A binder for this site had to satisfy two kinds of chemistry at once. Tryptophan and leucine side chains offered greasy surface to cover, but they lay among acidic residues and exposed backbone groups, which are costly to take from water without supplying a polar partner. The target was a transposase InsO family protein from Actinomycetes, possibly just one domain of it. All structures and outcomes here came from computation, and no affinity was measured.

Target sequence: MRGRGFPEDDVGRRADTRPDLVLRDFRPDPSAVDIRWCGDITYIPTDEGWLYLATVIDIASRRVVGRATADHLRTELVADALRAACHQRRPAGSVIFHSDRGCQYTSLELALLADQLGVRLSAGRTGQCWDNALAESFFAALNNELIGIQPWPSRSAAHTAIFEWIESWYNLDRLHSSLDDRSPADYEAALAA

Starting binder: RRLTNLERFYRFLRRLLRRHRGRFPAAFPERFRRLFSDDDPGAGFRSREERLAFIRLFFRYLR

This is the structural model for those sequences.
């Protein structure tokens, strides 16, 4: 309990100085884009073998802000996705990047990159803060609407389809009940207005 | 009446078809070719499996 870095909303208390990077808020904060990002890896079967998709998703808006694919599970995969997110969003302040404790996310290589990008890494149990929102989660939607269980003919075909699905459908037009039936892009636009 | 995500997804697929309409080979099955035409804009997939089969075929031939 007290090993977390932030107080439990008790303004009169500062129990320790270590950041508590475990998410305690179960509702998206509409004013909190580019504050907390979540990383994950999805496995896509192809006739050429597995294609691995790393995503960086804004927890508040559910927008995929970074993505990369590879034929391997080395740290470069998640590092490329994080770098892409920082390039696209250019956040003004530091971002908390939350992930599970997988070896790609706990490597020294990623820690050095995060420090260079001004990103604070957080690790904990997957989905603990937002399990109810996972009904519309990126992973479930991707599998149901695009990937399925049958192998794709090639990694290139799967990659192209995934990027089109993310950029032209998921981010721009797909409605989420957790966003009051708005798309991630429309939700972010409403926050900026 | 607001559109469901499935109905909105069909609009996305139609946008993809229109953007790439000159690239589709004649090898597409006839029922999927109707999705390339304005003559039958209400045609939908009969199942999730048919939709996924179309998407895989689309991106195989697109490259």
């Amino acid at each position: 309990m007290r090993g977390r870095g932030f107080p439990e909303d008790d303004v009169g208390r500062r129990a320790d100085t270590r950041p508590d990077l475990v998410l305690r808020d179960f509702r998206p904060d509409p004013s909190a884009v580019d504050i907390r990002w979540c990383g994950d890896i999805t496995y896509i079967p192809t006739d050429e073998g597995w294609l691995y998709l790393a995503t960086v998703i804004d927890i508040a808006s559910r927008r995929v802000v970074g993505r990369a694919t590879a034929d391997h599970l080395r740290t470069e995969l998640v590092a490329d996705a994080l770098r892409a997110a920082c390039h696209q969003r250019r956040p003004a302040g530091s971002v908390i990047f939350h992930s599970d404790r997988g070896c790609q996310y706990t490597s020294l290589e990623l820690a050095l990159l995060a420090d260079q990008l001004g990103v604070r890494l957080s690790a904990g149990r997957t989905g603990q803060c937002w399990d109810n929102a996972l009904a519309e989660s990126f992973f479930a939607a991707l599998n149901n609407e695009l990937i399925g269980i049958q192998p794709w003919p090639s990694r290139s075909a799967a990659h192209t389809a995934i990027f089109e699905w993310i950029e032209s459908w998921y981010n721009l037009d797909r409605l989420h009940s957790s966003l009051d039936d708005r798309s991630p892009a429309d939700y972010e636009a409403a926050l900026a207005a | 009446r607001r559109l469901t995500n499935l109905e909105r997804f069909y609009r996305f697929l139609r946008r993809l078809l229109r953007r790439h309409r000159g690239r589709f080979p004649a090898a597409f099955p006839e029922r999927f070719r109707r999705l390339f035409s304005d003559d039958d804009p209400g045609a939908g997939f009969r199942s999730r499996e048919e939709r996924l089969a179309f998407i895989r075929l689309f991106f195989r031939y697109l490259r």

The 63-residue minibinder faced the target with its first and third helices. Each step was made on, and compared with, the best design so far, called the baseline. Residues numbered up to 63 belong to the binder, and those above 140 to the target.

## Step 1: positions 5, 8 and 12

The first helix received leucine in place of Asn5, lysine in place of Arg8 and leucine in place of Phe12. All three had lain against the target's Trp169. Asn5 and Arg8 had also hydrogen-bonded to the backbone of Leu175 and Asp173, respectively, and Arg8 had formed a salt bridge with Asp173.

Predicted affinity fell sharply, and the baseline stayed. No reliable pose emerged, so the blame could not be divided.

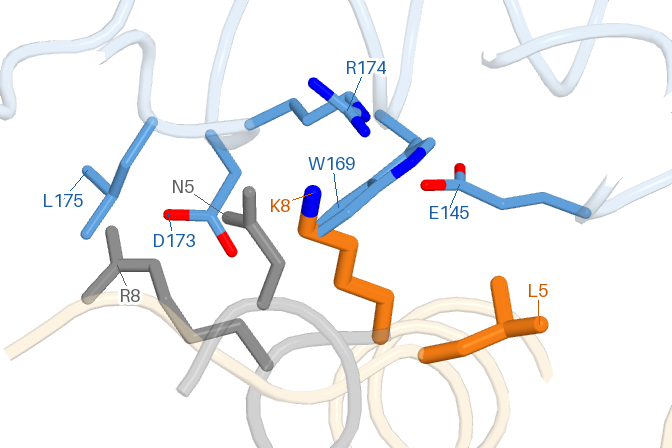
Leucine in place of Asn5 and lysine in place of Arg8, overlaid on the earlier pose near Trp169, Asp173 and Leu175, with old side chains gray, new ones orange and target residues blue. Throughout, dashed lines are the polar contacts of just the one model drawn; the text follows the consensus of the predictions, so the two can differ.

## Step 2: positions 48, 52 and 55

The third helix took lysine in place of Arg48, glutamine in place of Leu52 and tyrosine in place of Ile55. Arg48 had hydrogen-bonded to the target's Asn144, Leu52 had rested on Leu146, and Ile55 had grazed Glu145 and Leu146.

The modelled interface deteriorated, and the changes were dropped. Lys48 found no lasting partner, while Gln52 and Tyr55 settled on Ile149. Leaving Leu146 less covered may have contributed.

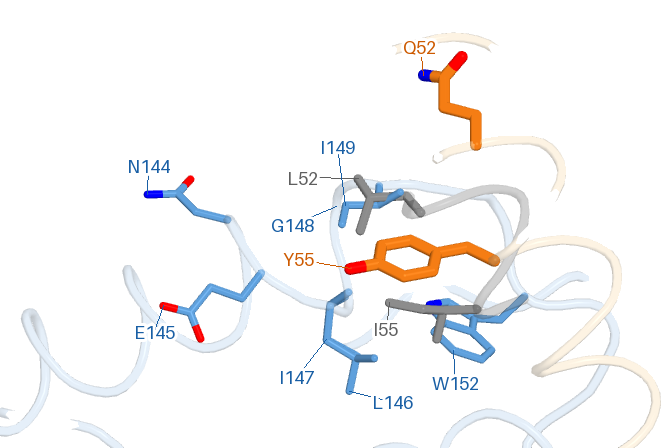
Glutamine in place of Leu52 and tyrosine in place of Ile55, near the target's Leu146 and Ile149.

## Step 3: position 48

Lysine in place of Arg48, the hydrogen-bond partner of the target's Asn144, was then tried alone.

It was predicted to be harmless but no advance, so the baseline stood. Lys48 again made no steady contact, suggesting that the bond was dispensable and that positions 52 and 55 were the likelier trouble in step 2.

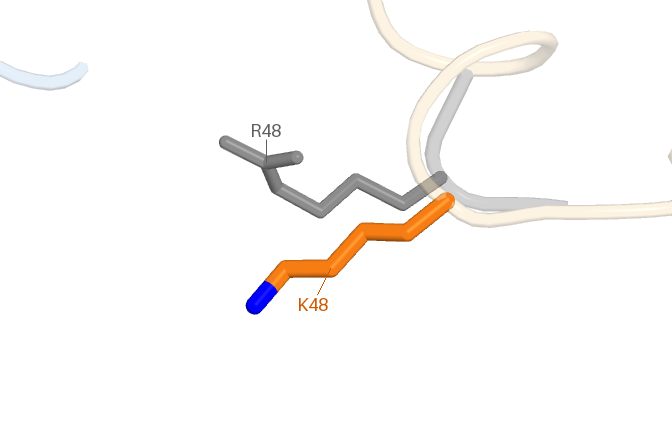
Lysine in place of Arg48, with no target residue near enough to draw.

## Step 4: positions 2, 15 and 59

This step put lysine in place of Arg2, methionine in place of Arg15 and lysine in place of Phe59. Arg2 had paired with the target's Asp181, Arg15 had bonded to the backbone of Ser168, and Phe59 had leaned on Ala161 and Glu164.

Predicted affinity fell, and nothing was kept. The variant could not be placed with confidence. Burying a charge where the Phe59 ring had sat was a plausible cost, though it was not tested separately.

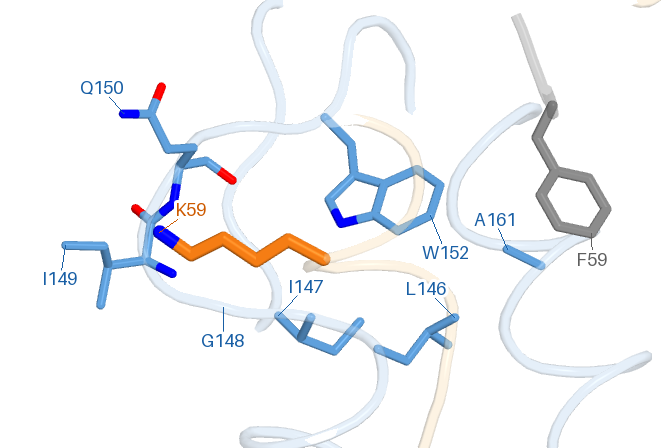
Lysine in place of Phe59, overlaid on the earlier pose near the target's Leu146, Trp152 and Ala161.

## Step 5: positions 51, 55 and 59

Next came lysine in place of Arg51, valine in place of Ile55 and leucine in place of Phe59. Arg51 had bonded to the backbone of the target's Asn144, Ile55 had brushed Glu145 and Leu146, and Phe59 had covered Ala161 and Glu164.

Together they were predicted to be very harmful and were discarded. No dependable pose was found. Each change kept its chemical class but shrank the side chain, hinting that reach and shape mattered along this helix.

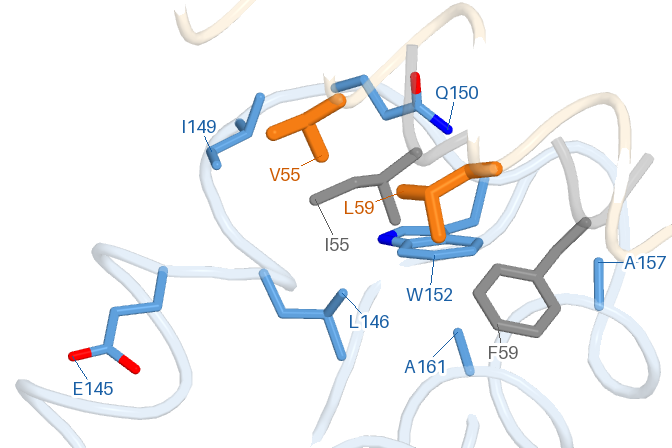
Valine in place of Ile55 and leucine in place of Phe59, near the target's Leu146, Trp152 and Ala161.

## Step 6: position 52

The third helix received phenylalanine in place of Leu52, which had touched only the target's Leu146.

The modelled interface improved, and this became the baseline. The ring lay along the whole stretch from Asn144 to Gly148, where a target helix ends in a loop. A broad, flat side chain probably covered this turn more fully than leucine could.

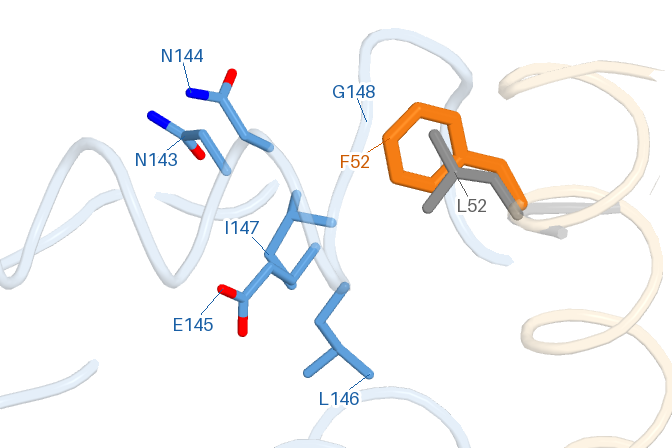
Phenylalanine in place of Leu52, beside target residues Asn143 to Gly148.

## Step 7: position 12

Leucine in place of Phe12 was now tested by itself. The ring had spanned the target's Glu164, Ser168 and Trp169.

Predicted affinity fell, so Phe12 stayed. Leucine still met Ser168 and Trp169 but no longer Glu164, and Arg8 lost its salt bridge. The smaller side chain apparently underfilled this face of the target helix.

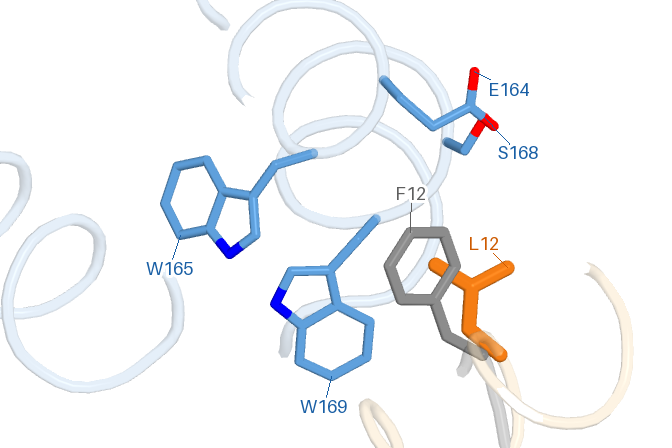
Leucine in place of Phe12, near the target's Glu164, Ser168 and Trp169.

## Step 8: position 8

Here the change was phenylalanine in place of Arg8, which had lain on the target's Trp169 and Leu175 while bonding to the side chain and backbone of Asp173.

The modelled interface deteriorated badly, and arginine was retained. No trustworthy pose remained to inspect. A ring could in principle pack here, but it probably could not replace arginine's charged, hydrogen-bonding tip.

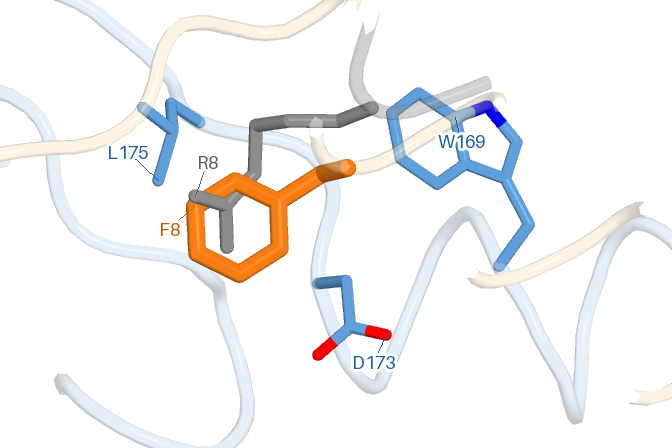
Phenylalanine in place of Arg8, near the target's Trp169, Asp173 and Leu175.

## Step 9: position 9

The neighbouring position took isoleucine in place of Phe9, whose ring had contacted the target's Glu145, Trp165 and Trp169.

This was predicted to be severely harmful, leaving the baseline as it was. The binder had no convincing placement. Isoleucine is also hydrophobic, so the tryptophans seemed to call for the size or aromatic face of a ring.

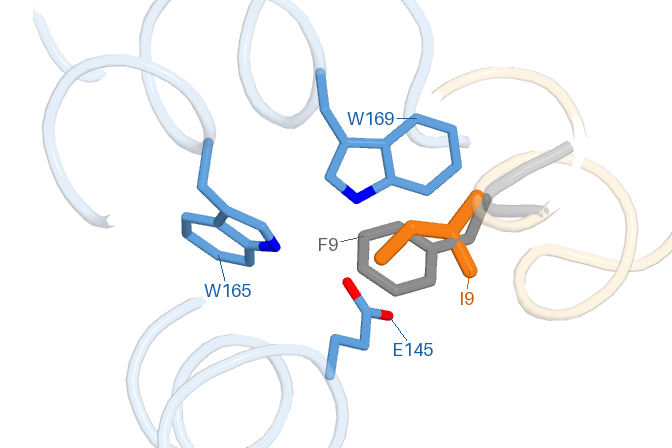
Isoleucine in place of Phe9, near the target's Glu145, Trp165 and Trp169.

## Step 10: position 60

Late in the third helix came threonine in place of Arg60, which had rested against the target's Pro153.

Predicted affinity rose, and Thr60 was carried forward. It still touched Pro153, and the binder's Phe59 now reached Ala157. The shorter side chain may have let the helix seat more closely.

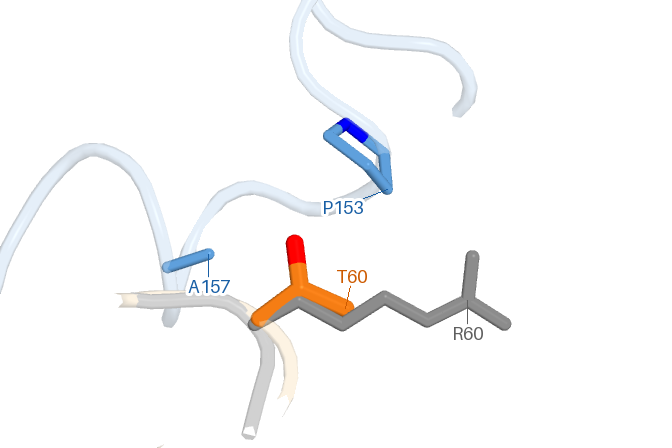
Threonine in place of Arg60, near the target's Pro153 and Ala157.

## Step 11: position 56

This step introduced tyrosine in place of Arg56, which had stretched along the target's Gln150 and Trp152.

The change was predicted to be harmful and was dropped. Tyrosine met Pro153 instead, while the binder's Ile55 lost Leu146 and Phe59 lost Ala157. The stiff ring perhaps followed this loop less well than flexible arginine, displacing its neighbours.

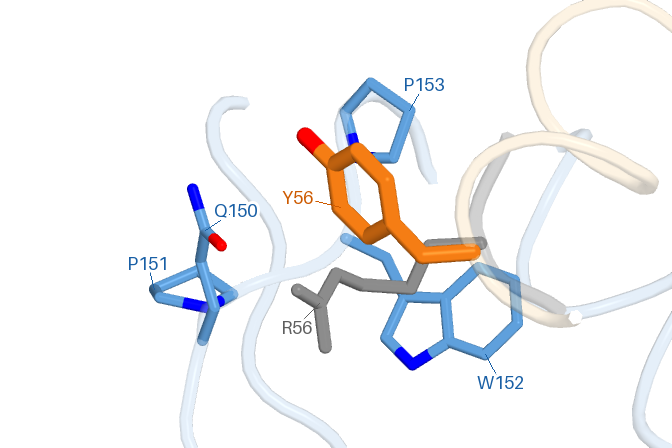
Tyrosine in place of Arg56, beside target residues Gln150 to Pro153.

## Step 12: position 29

The second helix received alanine in place of Pro29, which had no regular contact with the target.

The modelled interface improved, giving a new baseline. Ala29 also stayed clear of the target, and the mixed gains and losses elsewhere did not explain the result. Alanine favors helices and may have steadied the binder's fold.

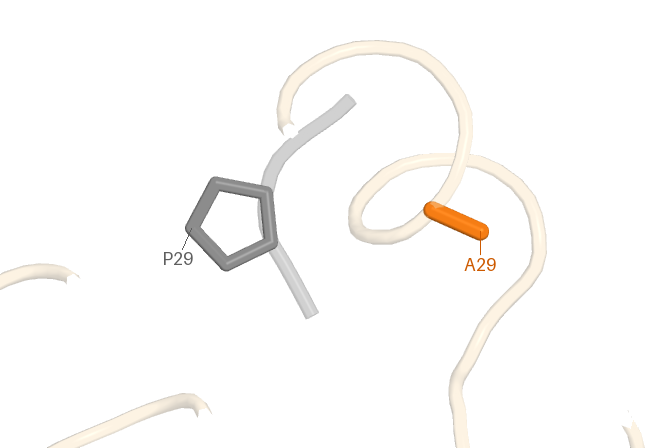
Alanine in place of Pro29, with no target residue within drawing range.

## Step 13: positions 17, 55 and 63

The changes were phenylalanine in place of Leu17, leucine in place of Ile55 and glutamine in place of Arg63. Leu17 had been off the interface, Ile55 had skimmed the target's Glu145, Leu146 and Trp152, and Arg63 had lain on Ser156, Ala157 and Thr160.

Predicted affinity rose, and all three entered the baseline. Phe17 remained away from the target, Leu55 packed against Leu146, and Gln63 hydrogen-bonded to Ser154, Ser156 and the backbone of Ala157. An amide, able to donate and accept, plausibly suited those serines, but no change could be credited alone.

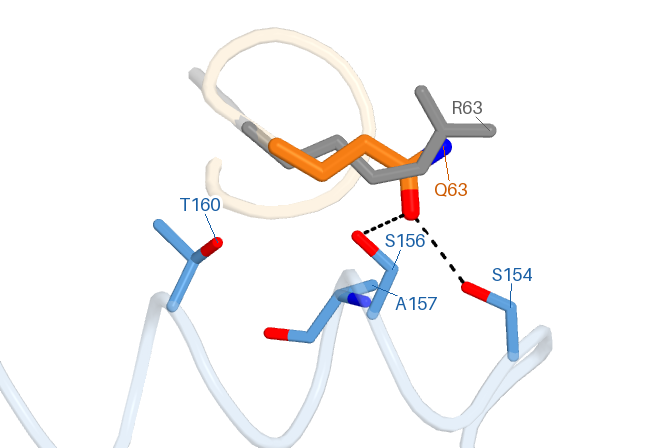
Glutamine in place of Arg63, near the target's Ser154, Ser156 and Ala157.

## Step 14: positions 34, 43 and 62

This variant carried glutamate in place of Arg34, arginine in place of Ala43 and isoleucine in place of Leu62. Only Leu62 had touched the target, lightly, at Thr160.

Predicted affinity held about level, and the baseline was unchanged. Ile62 packed on Thr160, the new charges found no target partner, and Arg15 lost a salt bridge to Asp173. These shifts may have been minor or may have cancelled.

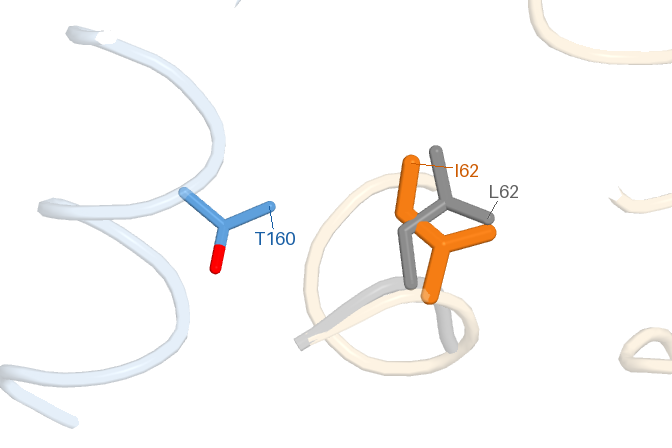
Isoleucine in place of Leu62, beside the target's Thr160.

## Step 15: positions 38, 40 and 43

A binder loop took glutamate in place of Asp38, arginine in place of Asp40 and arginine in place of Ala43. None had engaged the target steadily.

The set was predicted to be harmless, without enough benefit to be adopted. The loop stayed clear of the target, and Arg11 replaced Arg15 as a partner of Asp173. The added positive charge was presumably too distant to matter.

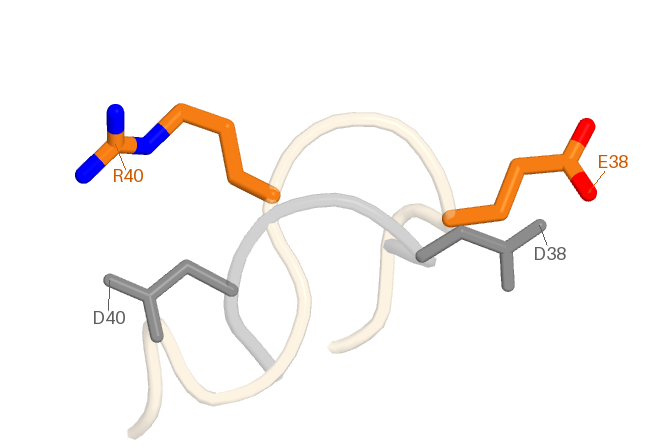
Glutamate in place of Asp38 and arginine in place of Asp40, with no target residue close enough to show.

## Step 16: positions 9, 52 and 56

This step combined valine in place of Phe9, isoleucine in place of Phe52 and alanine in place of Arg56. The old residues had covered the target's Trp165 and Trp169, Asn144 to Gly148, and Trp152 and Pro153, respectively.

The modelled interface deteriorated greatly, and the baseline remained. Val9 lost Trp165 and Ile52 reached only Ile147 and Gly148, although Ala56 kept its position's partners. Removing the rings was the likely cost, in line with steps 6 and 9.

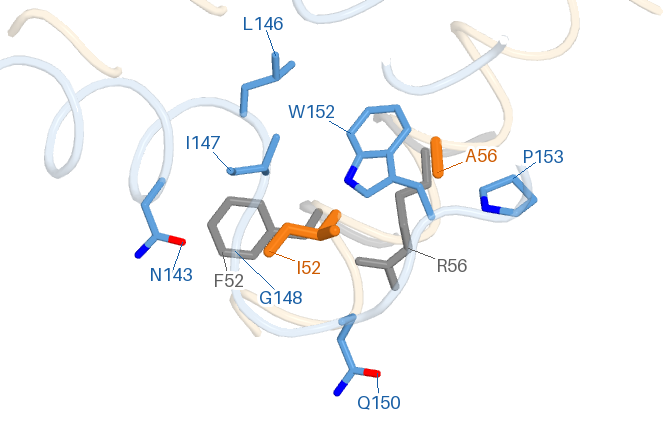
Isoleucine in place of Phe52 and alanine in place of Arg56, near the target's Ile147, Gly148, Trp152 and Pro153.

## Step 17: positions 16, 52 and 63

The binder received glutamate in place of Leu16, methionine in place of Phe52 and glutamate in place of Gln63. Leu16 had rested on the target's Glu164, Phe52 had spanned Asn144 to Gly148, and Gln63 had bonded to Ser154, Ser156 and the Ala157 backbone.

Predicted affinity fell steeply, and the changes were discarded. Glu16 put a negative charge beside Glu164, Met52 missed Ile147 and Gly148, and Glu63 kept the serine bonds but lost the backbone one. Repulsion, reduced coverage and the lost bond could each have contributed.

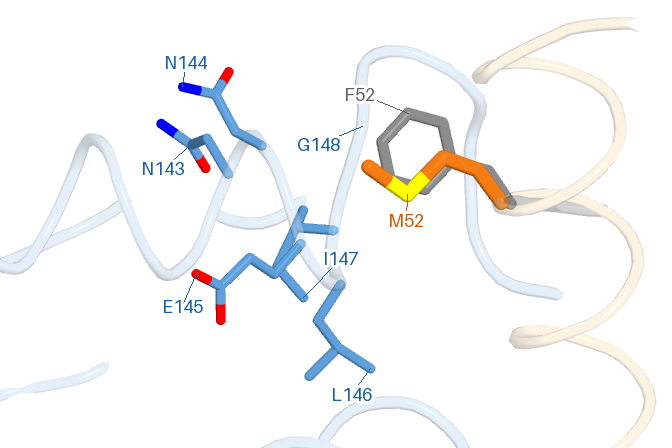
Methionine in place of Phe52, beside target residues Asn143 to Gly148.

## What the predictions favored

The best design came from step 13 and carried Phe17, Ala29, Phe52, Leu55, Thr60 and Gln63. Its modelled interface was confident and far better than the starting one.

Final binder: RRLTNLERFYRFLRRLFRRHRGRFPAAFAERFRRLFSDDDPGAGFRSREERFAFLRLFFTYLQ

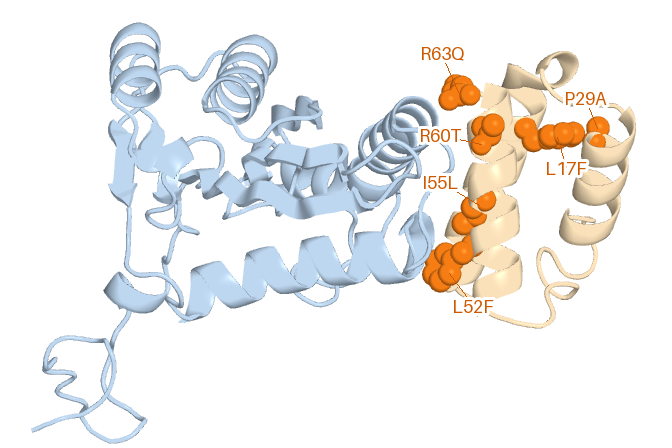
The final complex, with the target pale blue, the binder pale orange and side chains that differ from the start as orange spheres.

On the binder's first helix, the predictions favored phenylalanine at 9 against the target's Trp165 and Trp169, phenylalanine at 12 across Glu164, Ser168 and Trp169, and arginine at 8 to combine packing with bonds to Asp173. On the third helix they favored phenylalanine at 52 over Asn144 to Gly148, arginine over tyrosine at 56 beside Trp152, and threonine over arginine at 60.

Other preferences rested only on grouped changes: Asn5 and Arg51 bonding to target backbone, uncharged Leu16 beside Glu164, Leu55 on Leu146, the Phe59 ring between Leu146, Trp152 and Ala161, and the Gln63 amide at the serines. Off the interface, alanine was preferred to proline at 29, while charge changes in the loop made little difference.

The predictions argued against replacing the interface rings with smaller aliphatic side chains, adding rings at 8 or 56, and, less certainly, placing an acid next to the target's Glu164.